# Tuning an antibody against a MoaD/ThiS family protein

The starting design is an antibody Fv set against a MoaD/ThiS family protein from unclassified Candidatus Bathyarchaeota. All structures and binding outcomes here come from computer prediction, and none has been measured in the lab.

Target, possibly one domain of the full protein: MTLEMKTVEIRVKLLGFLARLHGSGEAALRFDESPRLRDLLEKLARRKRRFRKAIFDEDGGLRWNLLILVNRRDISVLEGLDTRLRDGDEVVLAPVSHIG

Starting design: VH: QVQLVQSGAEVKKPGASVKVSCKASGYTNGNYIMHWVRQAPGQGLEWMGETLFILGAQTYNEKFKGKATMTRDTSTSTAYMELSSLRSEDTAVYYCTITFLKQGASLYWGQGTLVTVSS VL: DIVMTQTPLSLSVTPGQPASISCRSSQSLVDSNGNTYLEWYLQKPGQSPKLLIYKVSNRLSGVPDRFSGSGSGTDFTLKISRVEAEDVGVYYCFQHTRLPLTFGQGTKLEIK

The two are predicted to dock like this:
């Protein structure tokens, strides 16, 4: 008997104080179907109130001081929070200070 | 308006190591990925790996894991690639190139660094 | 790894005549958001590679309009409508949709 399960696994790297607030600098998150970035971030922030406050503002939008990459690309050149993710994708979250 | 300047040519013996540098100048804010590409004499281009510059995170082509070590220094806007346990087949020109996180294309290339490994 | 296969590997063209270079990938280069990260480079003799075309068909500013890129999925083409002497060099296709990033073998263009 062969049991086949189709799951989507997304690797997440958390840098700086985000790693400390979350409790780890790396995570692997699984979904039954391809999630959007929004879904990933909600799952990542589940039961982590201080972490949630570090990535979302009071209106539910992303904090302006975050760098979020999907497979080496800034989400601003993708679909933002609506960016679709697939199995094996890498998401990097980092707080950034002004660099110029 | 960005310029990448690489360190000069190197001649090394088998078993030695070499560290190639690539300095970015112009309007850079660290929001880029530095790639390393090699070209053996008379051969094509081969991607070796990359450094997400602002964060110092590396991704290596599996072929070069253990051979290449990529680092960077944000204070000087310089990326480095060290090649260890050099062999004659490591003789090549090594290029650096940048992709900006908000543009997604490799617009700027260094001039290349020839590394020659001979006994 | 995505293998990028170019044809032909060598091309000799009379000035003023068209040229066409094919690039085929072993897997689709379309990502989950509909983007195709396929580029064309020219490496002139003794120089670093220079970007000509990005995202399949977008000509970089300053690249002559005799260069055009097309294709989708796994099949891509670079066309030069009228080859000039300055076009001599090796042309590479390059994908950065999936790791590891991979180049085609190169197509050497010469003037006959």
């Amino acid at each position: 008997m062969t049991l086949e399960m189709k799951t989507v696994e997304i690797r997440v790297k958390l840098l700086g104080f985000l790693a400390r607030l979350h409790g780890s600098g790396e995570a692997a998150l699984r979904f039954d179907e391809s999630p959007r970035l929004r879904d990933l971030l909600e799952k990542l922030a589940r039961r982590k109130r201080r972490f949630r406050k570090a990535i979302f503002d009071e209106d539910g939008g992303l904090r302006w001081n975050l760098l979020i990459l999907v497979n080496r690309r800034d989400i601003s050149v993708l679909e933002g929070l609506d960016t679709r993710l697939r199995d094996g994708d890498e998401v990097v979250l980092a707080p950034v200070s002004h660099i110029g | 308006q960005v310029q990448l300047v690489q360190s000069g040519a190197e001649v090394k013996k088998p078993g030695a190591s070499v560290k190639v540098s690539c300095k970015a100048s112009g309007y850079t804010n660290g929001n880029y990925i530095m790639h390393w590409v090699r070209q053996a004499p008379g051969q094509g281009l081969e991607w070796m790996g990359e450094t997400l510059f602002i964060l110092g995170a590396q991704t290596y082509n599996e072929k070069f894991k253990g051979k290449a070590t990529m680092t960077r220094d944000t204070s000087t806007s310089t990326a480095y690639m060290e090649l260890s346990s050099l062999r004659s087949e490591d003789t090549a020109v090594y290029y650096c190139t940048i992709t900006f996180l908000k543009q997604g294309a490799s617009l700027y290339w260094g001039q290349g660094t020839l590394v020659t490994v001979s006994s | 790894d995505i293998v990028m296969t170019q044809t032909p590997l060598s091309l000799s063209v009379t000035p003023g005549q068209p040229a066409s270079i094919s690039c085929r990938s072993s897997q689709s280069l379309v990502d989950s958001n509909g983007n195709t990260y396929l580029e064309w480079y020219l490496q002139k003799p003794g120089q670093s590679p220079k970007l000509l075309i990005y995202k399949v068909s977008n000509r970089l500013s300053g690249v002559p309009d005799r260069f055009s890129g097309s294709g989708s999925g796994t099949d891509f083409t670079l066309k030069i409508s009228r080859v000039e002497a300055e076009d001599v060099g090796v042309y590479y296709c390059f994908q950065h949709t999936r790791l590891p990033l991979t180049f085609g073998q190169g197509t050497k263009l010469e003037i006959k």

Antibody residues carry H: for the heavy chain or L: for the light chain, and are numbered sequentially along each. Residues without a prefix belong to the target.

The Fv sits over a charged loop made up of Arg72, Arg73 and Asp74. H:Glu50 forms a salt bridge with Arg72, L:Tyr37 and L:His96 meet Arg73, and H:Lys102 pairs with Asp74. On one side, hydrophobic residues from CDR-H2 and CDR-H3 cover the strand residues Leu15, Leu67 and Leu69. On the other, CDR-L1 reaches the loop residues Arg84 and Arg86. Each mutant is built on the current lead, the best design so far, and compared with it.

## The charged loop

The first mutant combines H:K102V, L:R98Y and L:L101I, and computed binding goes down. Valine cannot keep the salt bridge that H:Lys102 makes with Asp74. The light-chain swaps remove a positive charge near Arg86 and reshape a leucine that only grazes Arg72. The lost bridge is a plausible cause, but the mutant has no reliable modelled position and no swap can be singled out.

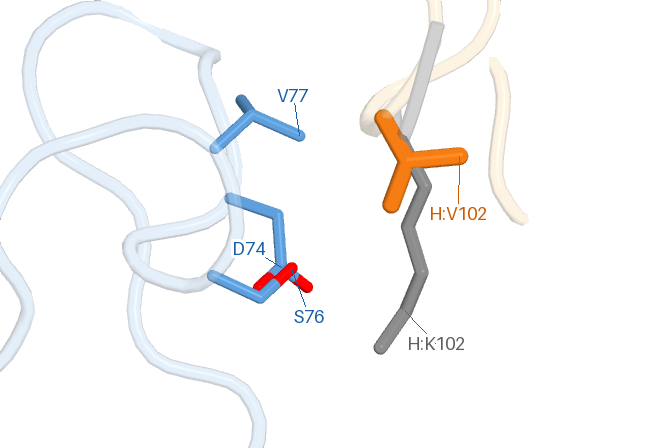
H:K102V beside Asp74, Ser76 and Val77, with the old side chain in gray, the new one in orange and target residues in blue. Only one of the repeated predictions is pictured each time, with dashes for its possible hydrogen bonds; the text follows the consensus of the predictions, so the two can differ.

With H:I33L and H:E50K together, predicted affinity is far lower. H:Ile33 in CDR-H1 only brushes Arg72, whereas H:Glu50 in CDR-H2 packs against it and balances its charge. Lysine turns that attraction into likely repulsion. This is the natural suspect, although the swaps come as a pair and the new contacts cannot be placed.

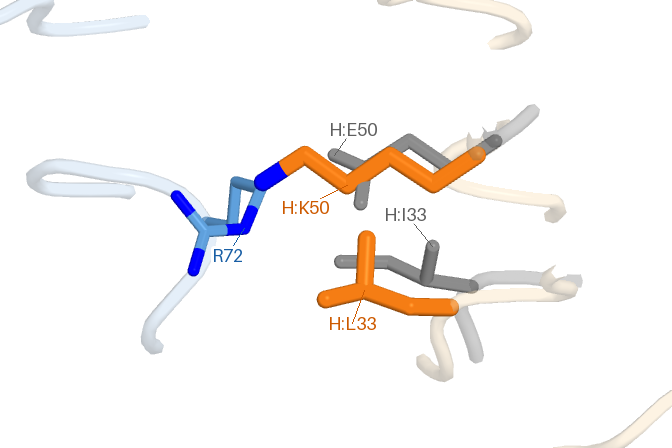
H:E50K and H:I33L near Arg72, with the mutant laid onto the earlier design's pose.

H:K102R leaves computed binding about the same. Arginine keeps both the packing and the salt bridge with Asp74, and elsewhere L:Asn33 comes to rest against Thr83. Either long, positive side chain seems to serve here, and the lead keeps its lysine.

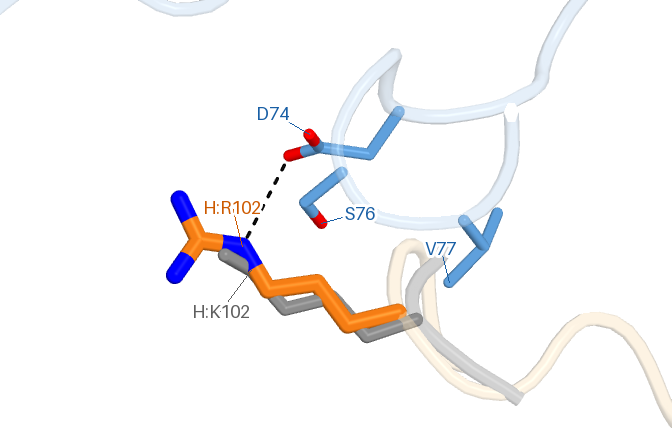
H:K102R with Asp74, Ser76 and Val77.

## The light-chain side and the strand patch

A light-chain mutant carrying L:S32Y, L:N33T and L:H96E is predicted to impair binding. In the lead, L:Ser32 lies against Arg86, L:Asn33 hydrogen bonds to the backbone of Arg84, and L:His96 bonds to Arg73 through both side chain and backbone. Tyrosine adds bulk, threonine shortens the polar reach, and glutamate changes the bonding pattern. Without a dependable pose their effects cannot be separated, but offering an acid to an arginine is evidently no guarantee of a gain.

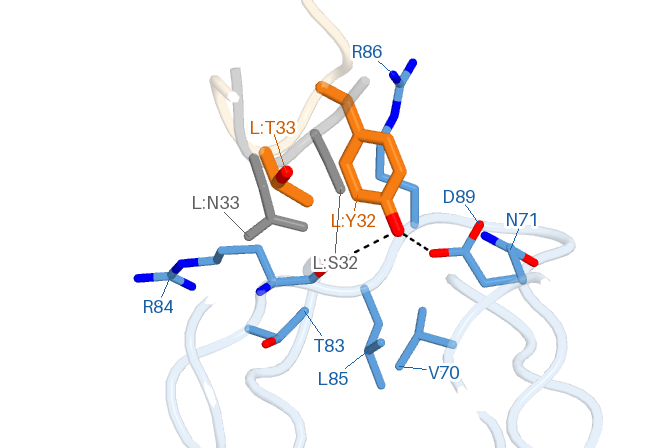
L:S32Y and L:N33T by the target segment from Thr83 to Arg86, with Val70, Asn71 and Asp89.

Pairing H:N29R with H:L52D sends computed binding sharply down. H:Asn29 rests on Ile99 near the end of the target chain, and H:Leu52 rests on Leu69. Both swaps bring charge to a hydrophobic partner. Aspartate in particular would give up water at Leu69 for little return, though this remains an inference because the mutant's placement is uncertain.

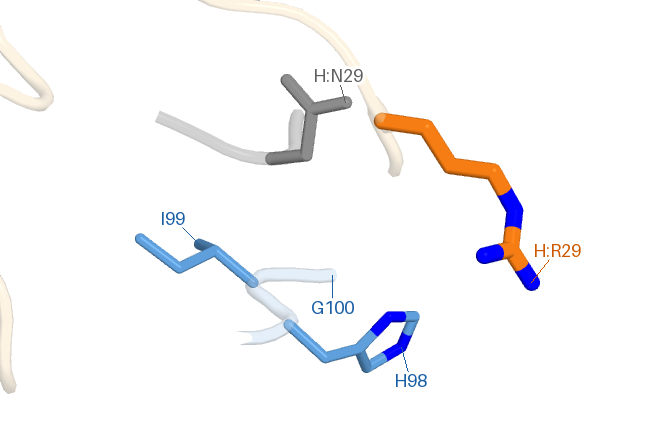
H:N29R near His98, Ile99 and Gly100, with the mutant superposed on the earlier design's pose.

Predicted affinity is essentially unchanged by H:L101F in CDR-H3. Like leucine, phenylalanine packs on Leu67 and Leu69, and the backbone hydrogen bond to Asp74 survives. The site appears to accept a ring without rewarding it, so leucine stays.

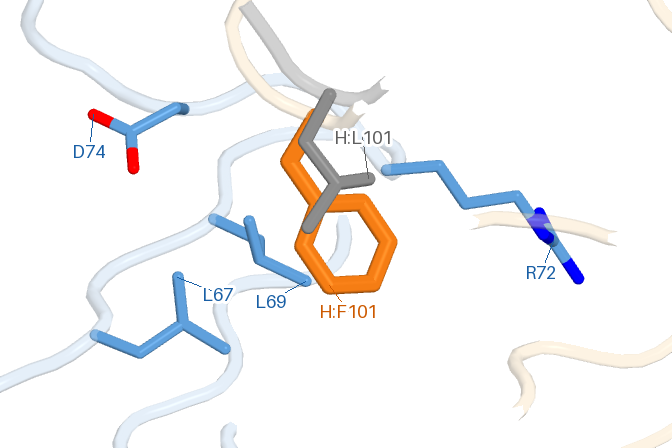
H:L101F among Leu67, Leu69, Arg72 and Asp74.

L:Y37Q lowers computed binding. The tyrosine in CDR-L1 packs against Arg73, and an aromatic ring is a good partner for arginine's flat, charged tip. Glutamine has no such face. No trustworthy pose emerges, but this swap stands alone, so the loss can be traced to this position.

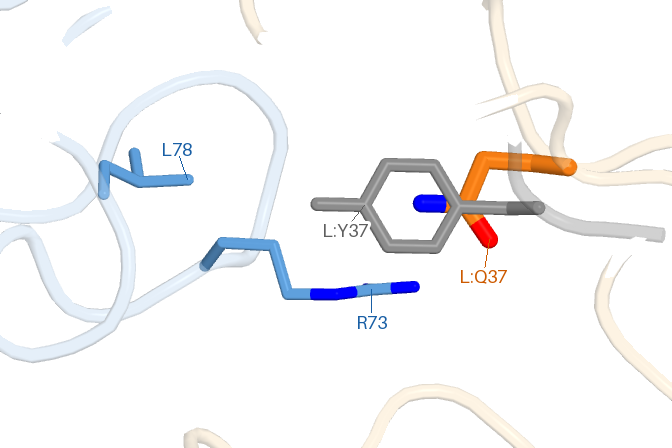
L:Y37Q next to Arg73 and Leu78.

## Around Arg72 and Arg84

H:I33Y is predicted to improve binding. Where isoleucine hardly reaches Arg72, tyrosine packs against it and hydrogen bonds to its backbone, which probably explains the gain. The surroundings adjust too: H:Leu55 shifts from Leu15 to Leu67, H:Leu52 and H:Leu101 loosen from Leu69, and L:Ser32 gains a hydrogen bond to Asp89. This mutant becomes the current lead.

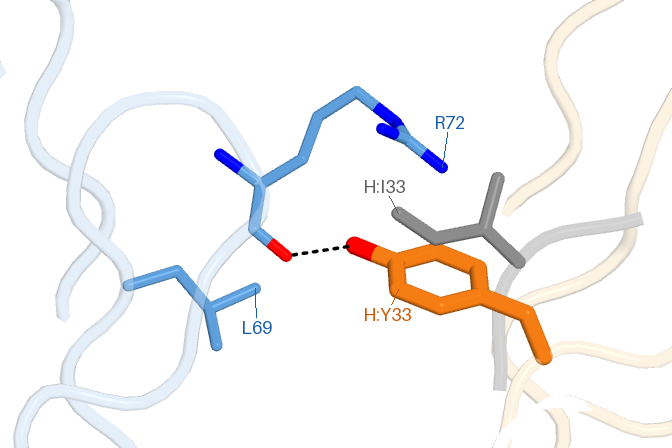
H:I33Y with Leu69 and Arg72.

At the same position, H:Y33Q gives a lower predicted affinity. Glutamine makes only glancing contact with Arg72, much as isoleucine does, and both the packing and the backbone bond disappear. Polarity alone seems insufficient, and the ring probably supplies surface while holding the hydroxyl at the necessary distance.

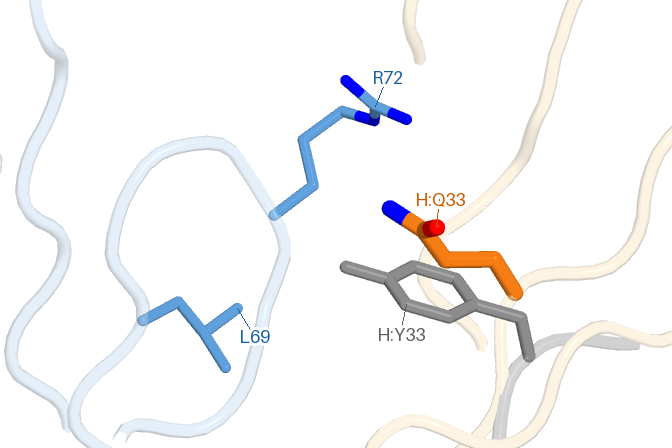
H:Y33Q with Leu69 and Arg72.

Next come H:E50Y, L:N33Q and L:Y37T together, and computed binding falls steeply. The mutant gives up the acid that pairs with Arg72 and the ring that lies on Arg73, and it lengthens the amide that bonds to the Arg84 backbone. Its contacts cannot be modelled with confidence. The earlier drop on replacing L:Tyr37 suggests one contributor, and the missing salt bridge may be another.

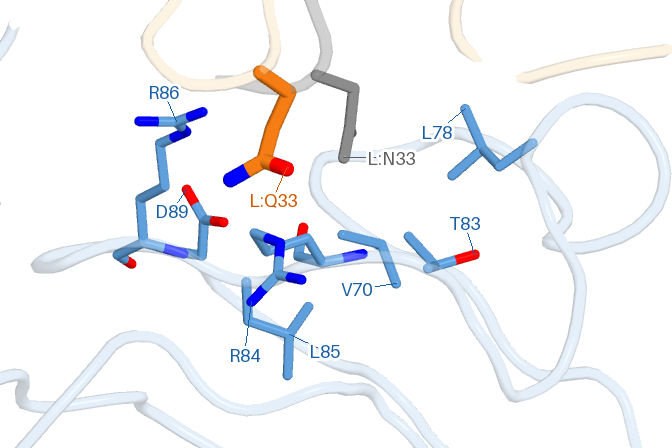
L:N33Q near Leu78 and the segment from Thr83 to Arg86, with the mutant overlaid on the earlier design's pose.

L:L101Y in CDR-L3 makes no real difference to predicted affinity. Leucine merely skims Arg72, while tyrosine forms a hydrogen bond with it. Elsewhere H:Asn29 meets His98 and H:Leu55 returns to Leu15, but H:Ile54 leaves Val96. The contacts do not show why the new bond brings no net gain, and the swap is not kept.

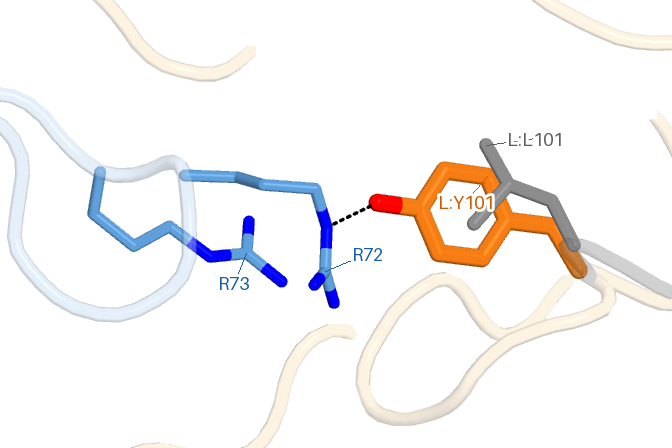
L:L101Y beside Arg72 and Arg73.

When L:N33Q is made alone, computed binding goes up. Glutamine keeps the hydrogen bond to the Arg84 backbone and also packs on Leu78, so its extra carbon seems to add reach while preserving the amide's role. The steep fall of the earlier triple mutant therefore probably comes from its other swaps. L:Gln33 joins H:Tyr33 in the current lead.

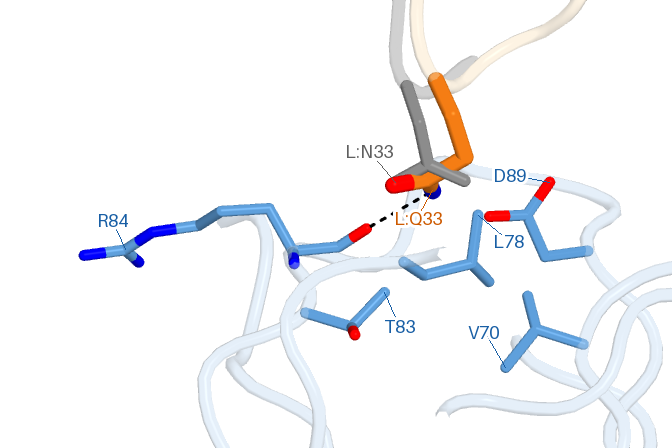
L:N33Q with Val70, Leu78, Thr83, Arg84 and Asp89.

## The heavy-chain loops and the rim

Combining H:Y33A, H:L52G and H:L101G is predicted to impair binding severely. Alanine removes the tyrosine's packing and hydrogen bond at Arg72. The leucines by now touch Leu67 and Leu69 only lightly, but glycines would leave gaps and could make their loops more flexible. The mutant has no settled pose, and of these positions only H:Tyr33 is known from single swaps to matter.

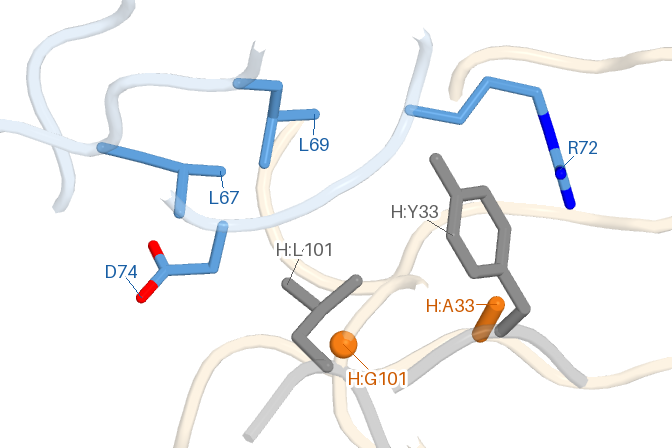
H:L101G and H:Y33A near Leu67, Leu69, Arg72 and Asp74, with the mutant laid onto the earlier design's pose.

For H:N31R plus H:G104D, predicted affinity is higher. Neither original residue has a steady contact with the target. The new arginine in CDR-H1 brushes Trp64, Leu66, Leu67 and Val96, and the aspartate in CDR-H3 just reaches Val77. Such light touches do not explain the gain, although an added acid may suit this arginine-rich face. Both swaps are carried forward.

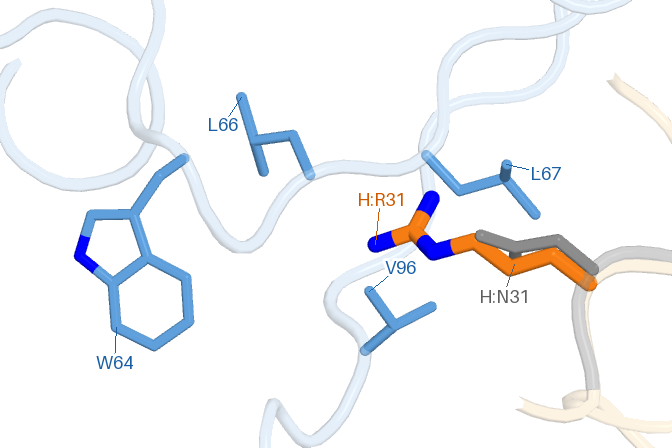
H:N31R near Trp64, Leu66, Leu67 and Val96.

A mutant with H:G30L, H:Q103E and L:T97Y raises computed binding. Position H:30 has no steady contact before or after, and H:103 only grazes Val77 in either form. The clearest change is in CDR-L3, where threonine just touches Arg73 but tyrosine hydrogen bonds to Arg86. H:Asp104 now packs on Arg73, H:Leu55 trades Ala94 for Leu15, and L:Ser32 shifts its packing from Arg86 to Arg84 while losing a bond to Asn71. The new arginine contacts may drive the gain, but credit belongs to the set, and all three swaps are kept.

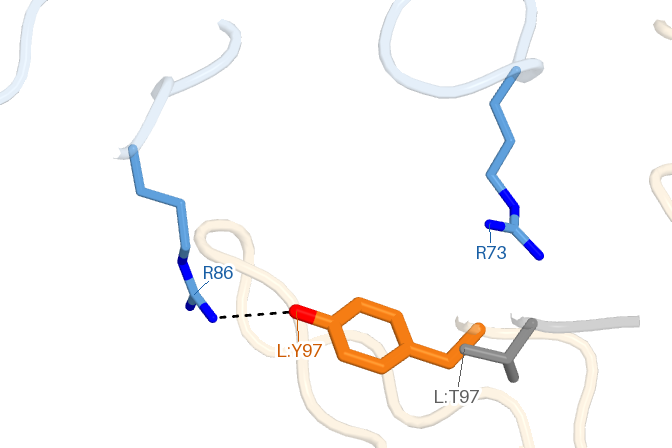
L:T97Y with Arg73 and Arg86.

## What this target wants

That last mutant is the best design overall, with far higher predicted affinity than the start and a confidently modelled interface. It carries H:G30L, H:N31R, H:I33Y, H:Q103E, H:G104D, L:N33Q and L:T97Y.

Final design: VH: QVQLVQSGAEVKKPGASVKVSCKASGYTNLRYYMHWVRQAPGQGLEWMGETLFILGAQTYNEKFKGKATMTRDTSTSTAYMELSSLRSEDTAVYYCTITFLKEDASLYWGQGTLVTVSS VL: DIVMTQTPLSLSVTPGQPASISCRSSQSLVDSQGNTYLEWYLQKPGQSPKLLIYKVSNRLSGVPDRFSGSGSGTDFTLKISRVEAEDVGVYYCFQHYRLPLTFGQGTKLEIK

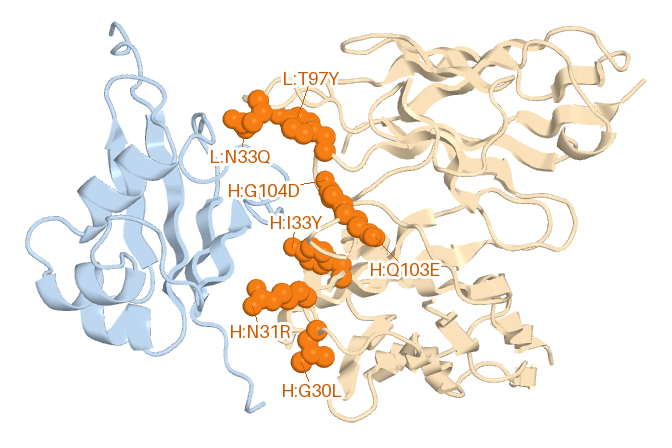
The final complex, with the target in pale blue, the binder in pale orange and side chains that differ from the start as orange spheres.

The predictions favor a binder that surrounds Arg72 and Arg73 with aromatic rings and acids. Arg72 takes a tyrosine at H:33 and a salt bridge from H:Glu50, with L:Leu99 alongside. Arg73 takes a tyrosine at L:37, hydrogen bonds from L:His96 and, in the final design, a salt bridge from H:Asp104. Single swaps support the two tyrosines directly, while the case for the acids rests on contacts and combined mutants.

Toward Arg84 and Arg86, the predictions favor polar side chains with reach: glutamine at L:33 for the Arg84 backbone and, less certainly, tyrosine at L:97 for Arg86. Hydrophobic residues suit the strand side, where H:Leu55 covers Leu15 and Leu67 and H:Ile54 meets nearby Val96. There is latitude in CDR-H3, where leucine or phenylalanine serves at H:101 and lysine or arginine at H:102.

The clearest thing to avoid is losing the ring at H:33 or L:37. Mutants that remove the acid at H:50, put charge against the hydrophobic patch, or strip the heavy-chain side chains down to glycine and alanine also have much lower computed binding, though each of those changes comes bundled with others.